User: How does a binder grip a site where an exposed acid, greasy methionines and basic side chains lie close together? The target is an ArnR1-like winged helix-turn-helix domain-containing protein from an unclassified Methanothrix, and the binder is a nanobody.

Target sequence: MSLKRDKLDIICEILQRCVDGATKTSIVYKVNLNFRTVNPYLDLLMARGFLEMVPGSVKFYKTSPKGMKLLDELRSINADLKEIAESELVP

Starting nanobody: QVQLVESGGALVQPGGSLRLSCAASGFTVSGKWARWYRQAPGKEREWVAGMSKLRGIPSYEDSVKGRFTISRDDARNTVYLQMNSLKPEDTAVYYCNVQGDDNYWGQGTQVTVSS

A model of the two together, with the target as the first chain:
Amino acid sequence: MSLKRDKLDIICEILQRCVDGATKTSIVYKVNLNFRTVNPYLDLLMARGFLEMVPGSVKFYKTSPKGMKLLDELRSINADLKEIAESELVP
Amino acid sequence: QVQLVESGGALVQPGGSLRLSCAASGFTVSGKWARWYRQAPGKEREWVAGMSKLRGIPSYEDSVKGRFTISRDDARNTVYLQMNSLKPEDTAVYYCNVQGDDNYWGQGTQVTVSS
């Protein structure tokens, strides 16, 4: 299978990493992205209210309640699709 | 003094239009995330519209798409929400939010859509 992830996988991973708060550097590292690639995702997730920025000396992105709901929905969809993909197919 | 002040909320009939304004003082709205939220009595606050920081790309909650328009006037340091084709379910207190390093909220403006 390709090592490339689709945009939904990346969104899911970003939301997960930010549940307890994460710096941009941590997100880049843990989601295996680069700074140029991550910026559009963070920008749009922030604009839609899925992420919030926690005030302080170090900037943390934190998954909002709206973002938690999206994450739960994405996980549920992925679990269903994984079950379908793992369904019994005998040659 | 740092503040966001919403204005323009009113009582309107279904199908009517309103323009909400969100004027910032003590900081600039340019280069920041701008969002509108709303909260009906007894309900959770919900995101309505937002504008991306990098390109100023607007996005909308599905129920308002095509009817509402978010915009930002950097010269007036103001964020707007144009609301057209208003419906009773749009009745709520509307809150402006601008986020950069700090997170700024207005006090809200009441919109009531009723016959």

Expert: It has to cover the nonpolar surface while giving partners to the polar groups it takes out of water. Here the nanobody faces a helix bearing target Asp43, Met46, Ala47 and Arg48, and a strand bearing target Met53. Numbering is sequential along each chain and follows no antibody scheme. All structures and binding outcomes here are computed predictions, not measurements.

User: The first step is Arg35Ala/Ser52Val. Binder Arg35, in CDR1, hydrogen-bonds to the backbone of target Met46, while binder Ser52, in CDR2, grazes target Asp43 and Ala47. Is this variant worse at binding than the start?

Expert: Yes, it is predicted to be far worse, so the start remains the incumbent, the best design so far and the base for the next step. No reliable binding arrangement emerges, and the two substitutions cannot be judged separately.

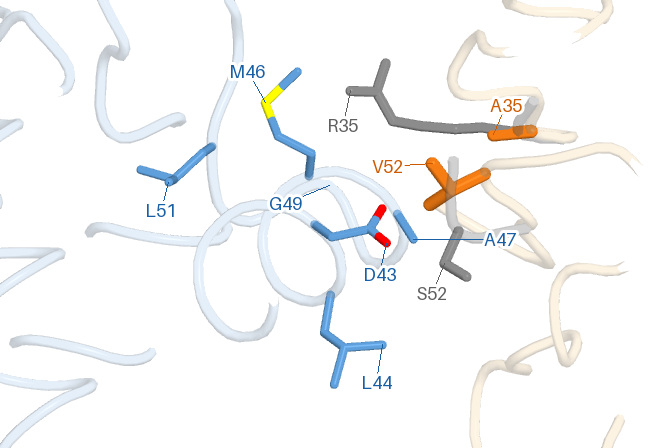
Arg35Ala/Ser52Val laid onto the earlier pose near target Asp43, Met46 and Ala47, with old side chains gray, new ones orange and target residues blue. These views use one predicted model apiece and draw its polar contacts as dashes; the text follows the consensus of the predictions, so the two can differ.

User: Binder Leu54 rests against target Asn39 and Asp43, bonding to the latter through its backbone. Binder Gln99, in CDR3, lies against target Met46 and Met53 and hydrogen-bonds to the Met53 backbone. Rate Leu54Ser/Gln99Phe as positive, negative or null for affinity.

Expert: Strongly negative, by prediction, and the incumbent stays. The variant has no dependable placement. Serine offers less nonpolar surface and phenylalanine lacks glutamine's amide, so either could contribute.

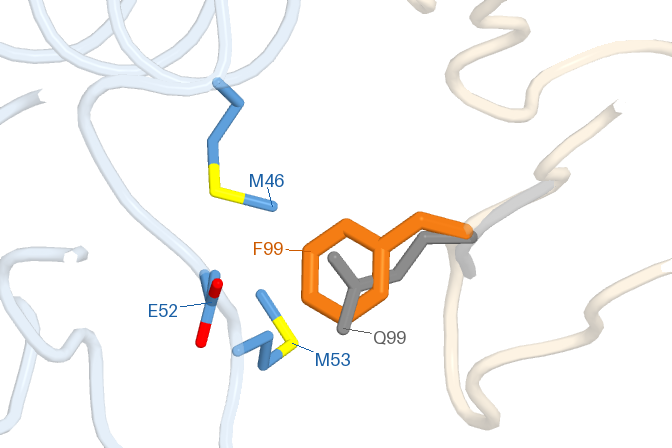
Gln99Phe laid onto the earlier pose, beside target Met46, Glu52 and Met53.

User: The backbone of binder Lys53 hydrogen-bonds to target Asp43, and binder Ser59 sits against target Arg48. How does Lys53Arg/Ser59Asn affect the thermodynamic favourability of binding?

Expert: It is predicted to go down, so neither substitution is kept. Both new residues preserve the old contacts, binder Arg35 gains a hydrogen bond to the backbone of target Leu51, and binder Lys65 is no longer close to the like charge of target Arg48. These contacts do not explain the loss.

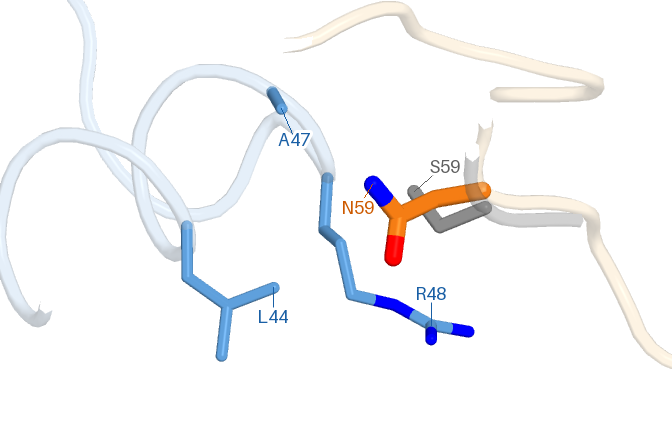
Ser59Asn beside target Leu44, Ala47 and Arg48.

User: Next is Gly50Met/Ser52Tyr/Lys53Tyr/Ser59Phe, all in CDR2. Binder Gly50 and Ser52 skim target Ala47, with the serine also near target Asp43, while binder Lys53 and Ser59 meet target Asp43 and Arg48 respectively. Is binding diminished?

Expert: Yes, greatly diminished in the prediction, with no credible complex, and the incumbent stands. Four bulky side chains may crowd the target helix, though none can be singled out.

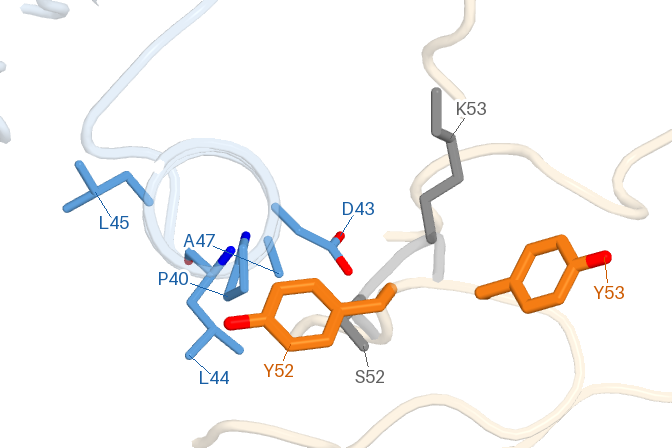
Ser52Tyr and Lys53Tyr laid onto the earlier pose, near target Pro40, Asp43, Leu44 and Ala47.

User: Binder Gly31, in CDR1, has no lasting contact with the target. Gly31Asn: good idea or bad idea for binding?

Expert: Neither, really. Predicted binding holds about steady, and the incumbent is unchanged. Asparagine finds no regular partner either, probably because this position lies outside the interface.

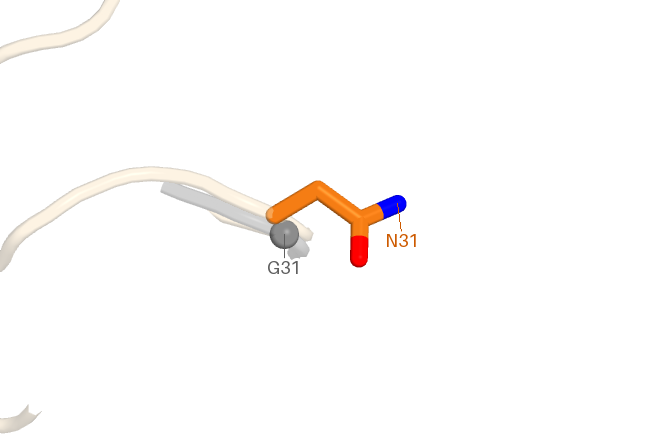
Gly31Asn, with no target residue close enough to be drawn.

User: Now Gln99Phe alone, replacing the binder glutamine that touches target Met46 and Met53 and bonds to the strand backbone. Does this variant bind worse than the incumbent?

Expert: Yes, it is predicted to bind far worse and is dropped. This substitution is enough to leave the nanobody without a convincing position on the target. A ring could cover methionines, but it cannot replace the amide's hydrogen bond, and it may also be too wide.

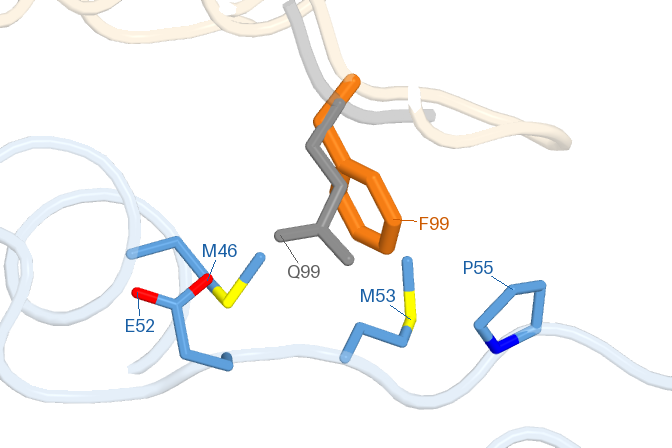
Gln99Phe with target Met46, Glu52, Met53 and Pro55.

User: Binder Ser52 and Arg55 brush target Asp43, binder Ser59 leans on target Arg48, and binder Gly100 just reaches target Met53. Is Ser52Ala/Arg55Gly/Ser59Arg/Gly100Phe positive, negative or null for affinity?

Expert: The prediction is strongly negative, and nothing carries forward. There is no trustworthy complex to inspect. An arginine facing target Arg48 could be repelled, but that is only one candidate among four substitutions.

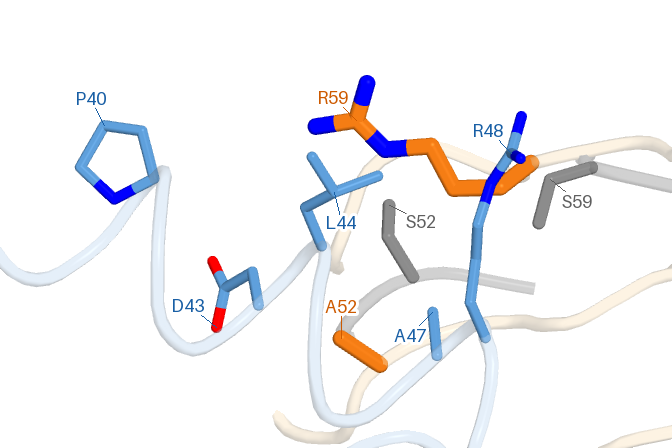
Ser59Arg and Ser52Ala near target Asp43, Leu44, Ala47 and Arg48.

User: Ser52Asn changes only the binder serine that lightly meets target Asp43 and Ala47. What happens to the favourability of binding?

Expert: Computed favourability falls steeply, so serine stays. No clear binding mode survives, which shows that a lightly touching residue can still be tightly constrained. The longer amide may not fit the space beside the target helix.

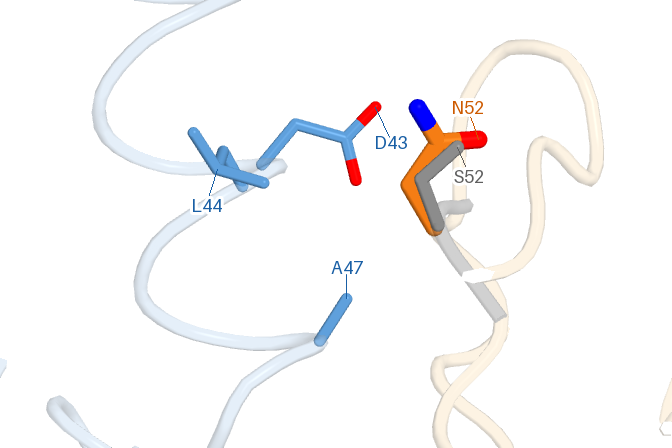
Ser52Asn beside target Asp43, Leu44 and Ala47.

User: Ser52Phe/Ser59Trp replaces that same serine and the one against target Arg48. Is binding diminished in this variant?

Expert: Yes, predicted binding is much diminished, and the incumbent holds. The nanobody again lacks a settled placement. Crowding by the rings is plausible, although their separate effects are unknown.

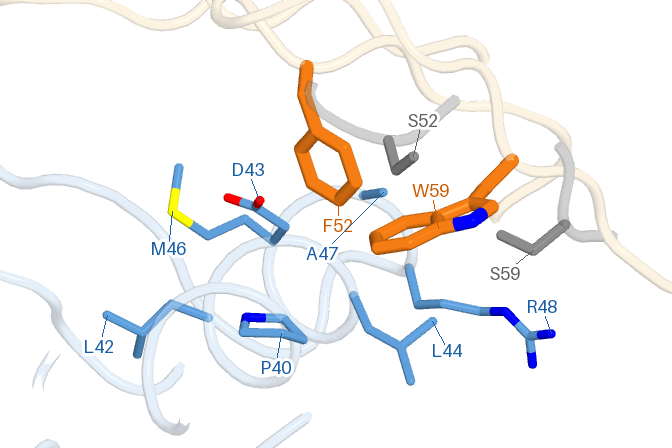
Ser59Trp and Ser52Phe near target Asp43, Leu44, Ala47 and Arg48.

User: Arg35Leu replaces the binder arginine that hydrogen-bonds to the backbone of target Met46. Good idea or bad idea?

Expert: Good idea: predicted affinity rises, and this variant becomes the incumbent. Binder Leu35 makes only glancing contact with target Met46, Ala47 and Gly49. Elsewhere, binder Asn103 gains a hydrogen bond to the backbone of target Met53, while binder Trp33 loses its contact with that methionine. Leucine may spare the cost of partly burying a charge while still filling the space. Alanine would fill less, but its earlier pairing with Ser52Val prevents a clean comparison.

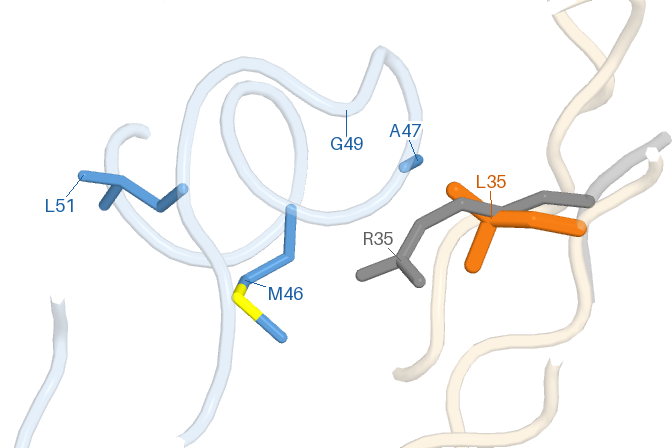
Arg35Leu beside target Met46, Ala47, Gly49 and Leu51.

User: Consider Ser52Pro/Leu54Lys/Arg55Lys/Asp102Glu. Binder Ser52 and Arg55 graze target Asp43, binder Leu54 contacts target Asn39 and Asp43, and binder Asp102 skims target Pro55 and Gly56. Is the variant worse at binding than the incumbent?

Expert: Yes, far worse by prediction, so the Arg35Leu design stays. Without a reliable complex the cause is uncertain. Proline might distort the CDR2 backbone that bonds to target Asp43, but it is not tested alone.

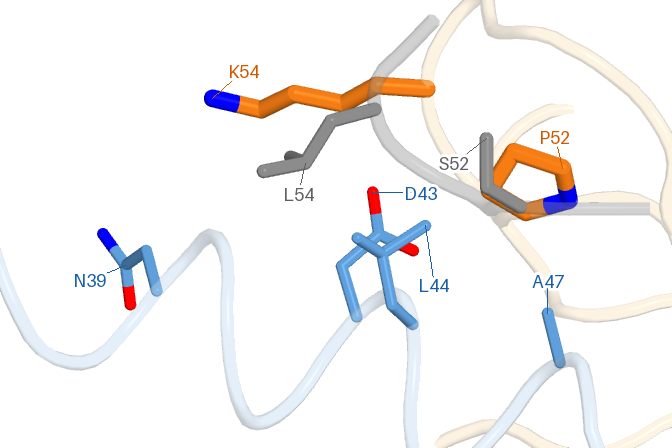
Leu54Lys and Ser52Pro laid onto the earlier pose, near target Asn39, Asp43, Leu44 and Ala47.

User: Binder Ser59 still touches target Arg48, and binder Gln99 lies against target Met46 while bonding to the backbone of target Met53. Rate Ser59His/Gln99Tyr as positive, negative or null.

Expert: Strongly negative for predicted affinity, and the pair is discarded. No well-defined complex forms in the model. That echoes the aromatic substitution Gln99Phe, though histidine may contribute too.

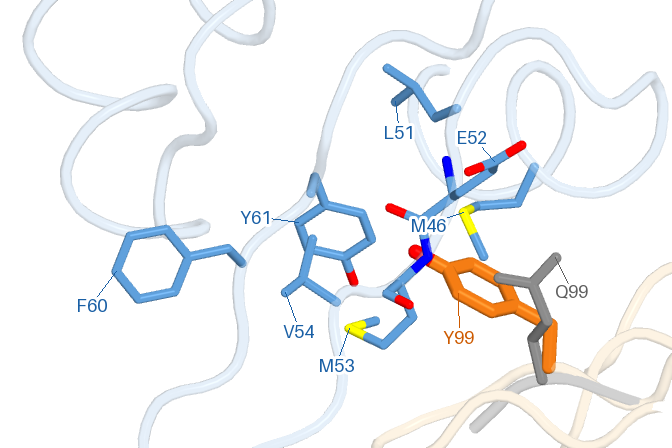
Gln99Tyr laid onto the earlier pose, near target Met46, Glu52, Met53 and Tyr61.

User: Binder Ser52 brushes target Asp43 and Ala47. Binder Leu54 touches target Asn39 and Asp43, with a backbone hydrogen bond to the latter. How does Ser52Thr/Leu54Asp affect the favourability of binding?

Expert: It goes up in the prediction, and both substitutions join Arg35Leu in the incumbent. Binder Thr52 now sits firmly against target Asp43 and Ala47. Binder Asp54 loses the contact with target Asn39 but still touches and bonds to target Asp43, despite bringing a like charge close. Threonine may fill a small gap with its methyl while keeping serine's hydroxyl, but the credit belongs to the pair.

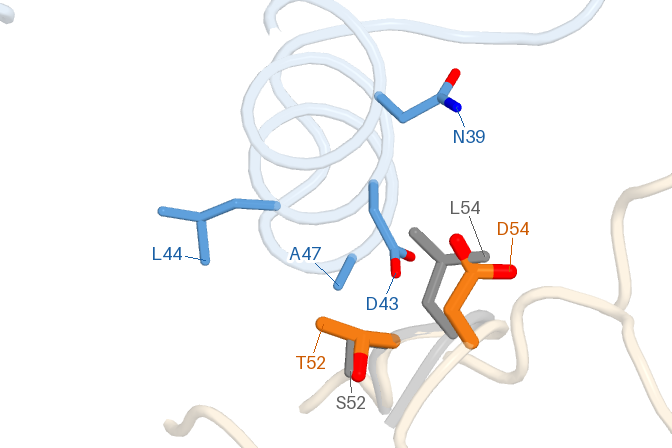
Leu54Asp and Ser52Thr with target Asn39, Asp43, Leu44 and Ala47.

User: Binder Arg55 only just reaches target Asp43. Is binding diminished by Arg55Gly?

Expert: No, predicted binding is essentially undiminished, though with no gain the incumbent stays. Glycine has no persistent target contact, and binder Asp54 no longer presses against target Asp43. The arginine apparently contributes little, despite its complementary charge.

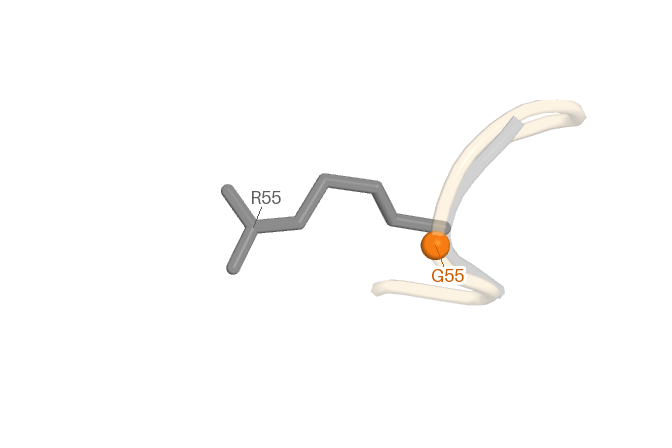
Arg55Gly, with no target residue near enough to be drawn.

User: Binder Trp33, in CDR1, lies across target Asp43, Met46 and Ala47, and hydrogen-bonds to that aspartate's side chain and backbone. Trp33Leu: good idea or bad idea?

Expert: Bad idea; predicted binding drops, and tryptophan is retained. Leucine still contacts target Met46 and Ala47, but the nanobody shifts. Binder Tyr37, Arg45 and Trp47 pick up contacts with target Glu52, Pro55 and Gly49 respectively. Meanwhile binder Trp47 loses its hydrogen bond to the backbone of target Ala47, and binder Thr52 and Lys53 let go of target Asp43. The broad indole, with its hydrogen-bond donor, probably holds the neighbouring CDR2 contacts in register.

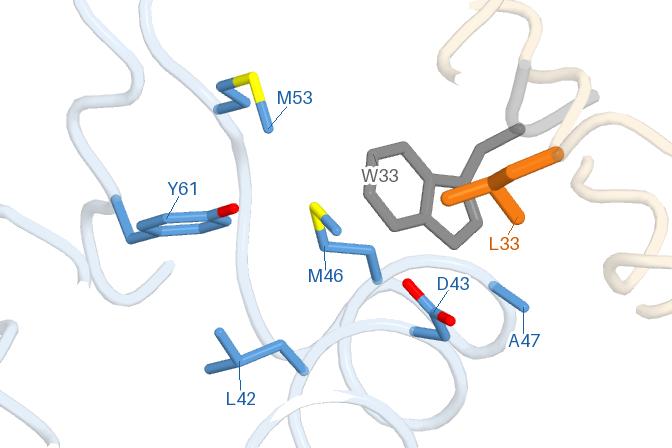
Trp33Leu near target Asp43, Met46, Ala47 and Met53.

User: Arg55Lys returns to the binder arginine at the fringe of target Asp43. Is this variant worse at binding than the incumbent?

Expert: No, it is predicted to be about equivalent, and the incumbent is unchanged. Lysine makes no consistent target contact. Together with the glycine result, this suggests that charge matters little here.

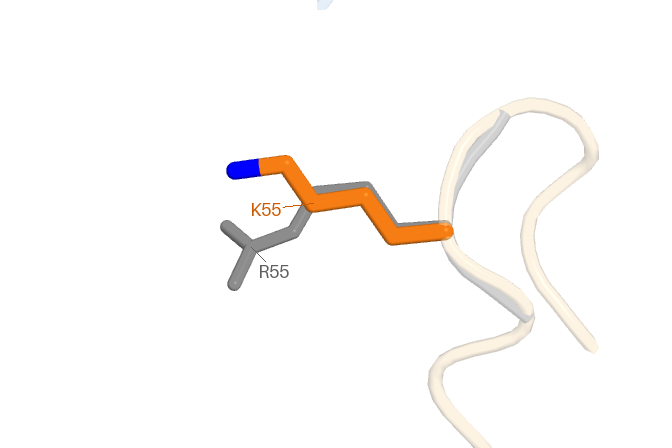
Arg55Lys, with no target residue within drawing range.

User: Binder Gly31 has no regular partner, binder Lys53 bonds through its backbone to target Asp43, binder Arg55 grazes that aspartate, and binder Asp102 now rests on target Pro55. Rate Gly31Asn/Lys53Arg/Arg55Gly/Asp102Gly as positive, negative or null.

Expert: Positive, by prediction, and all four enter the incumbent. Binder Arg53 keeps the backbone bond, binder Asn31 and Gly55 make no lasting contact, and binder Gly102 lightly meets target Met53. Binder Asp54 loses its close packing with target Asp43.

These contacts do not explain the gain. Gly31Asn and Arg55Gly are each about neutral alone, which points tentatively to Lys53Arg, Asp102Gly or a combined effect. Lys53Arg also appears in a losing pair with Ser59Asn, so it does not guarantee improvement.

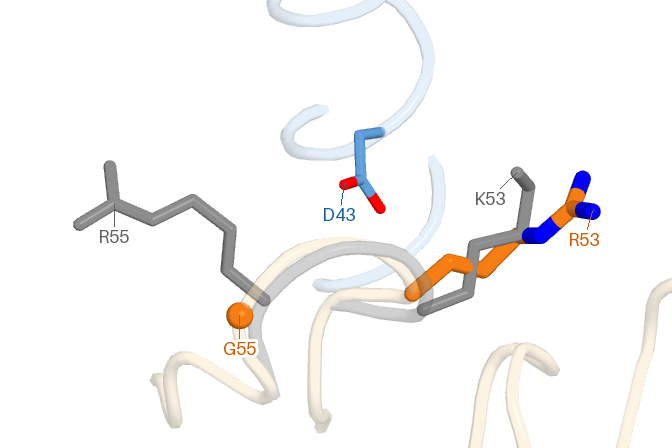
Lys53Arg and Arg55Gly near target Asp43.

User: Which design is best overall?

Expert: The present incumbent, Gly31Asn/Arg35Leu/Ser52Thr/Lys53Arg/Leu54Asp/Arg55Gly/Asp102Gly. It is predicted to bind far better than the start, and its interface is modelled with confidence.

Final sequence: QVQLVESGGALVQPGGSLRLSCAASGFTVSNKWALWYRQAPGKEREWVAGMTRDGGIPSYEDSVKGRFTISRDDARNTVYLQMNSLKPEDTAVYYCNVQGDGNYWGQGTQVTVSS

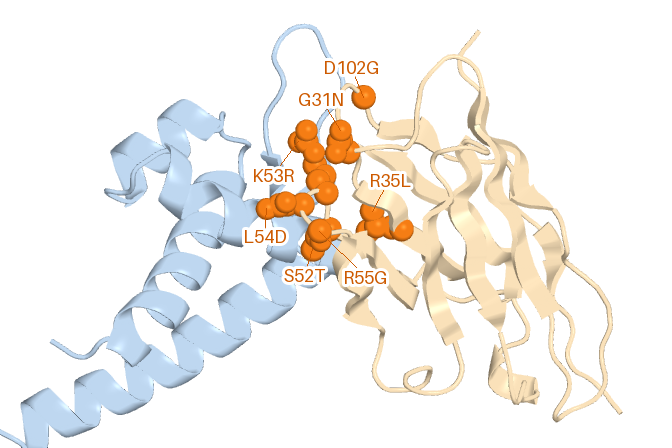
The whole final complex, with the target pale blue, the binder pale orange and side chains that differ from the start as orange spheres.

User: What does this target want from a binder?

Expert: The predictions favour a close grip on the helix around target Asp43. Binder Trp33 supplies a broad ring with hydrogen bonding, and binder positions 53 and 54 bond to that aspartate through their backbones, leaving some freedom in their side chains. Binder position 52 appears to need a small hydroxyl-bearing residue, serine or threonine, while position 35 does better with leucine than arginine.

Further along, binder framework Trp47 bonds to the backbone of target Ala47 and covers target Arg48 and Lys66. Binder Ser59 touches and hydrogen-bonds to target Arg48 in the final model. Every variant replacing that serine loses, although none changes it alone. On the strand side, the amide-bearing binder residues Gln99 and Asn103 bond to the backbone of target Met53, and binder Asp101 forms a salt bridge with target Lys59.

The predictions argue against an aromatic ring at binder position 99, leucine at 33, asparagine at 52 and, less certainly, bulky groups at 52 or 59. Binder positions 31 and 55 tolerate the substitutions tried there alone. Overall, the favoured binder keeps its backbone-directed hydrogen bonds and adds only modest nonpolar surface against the helix.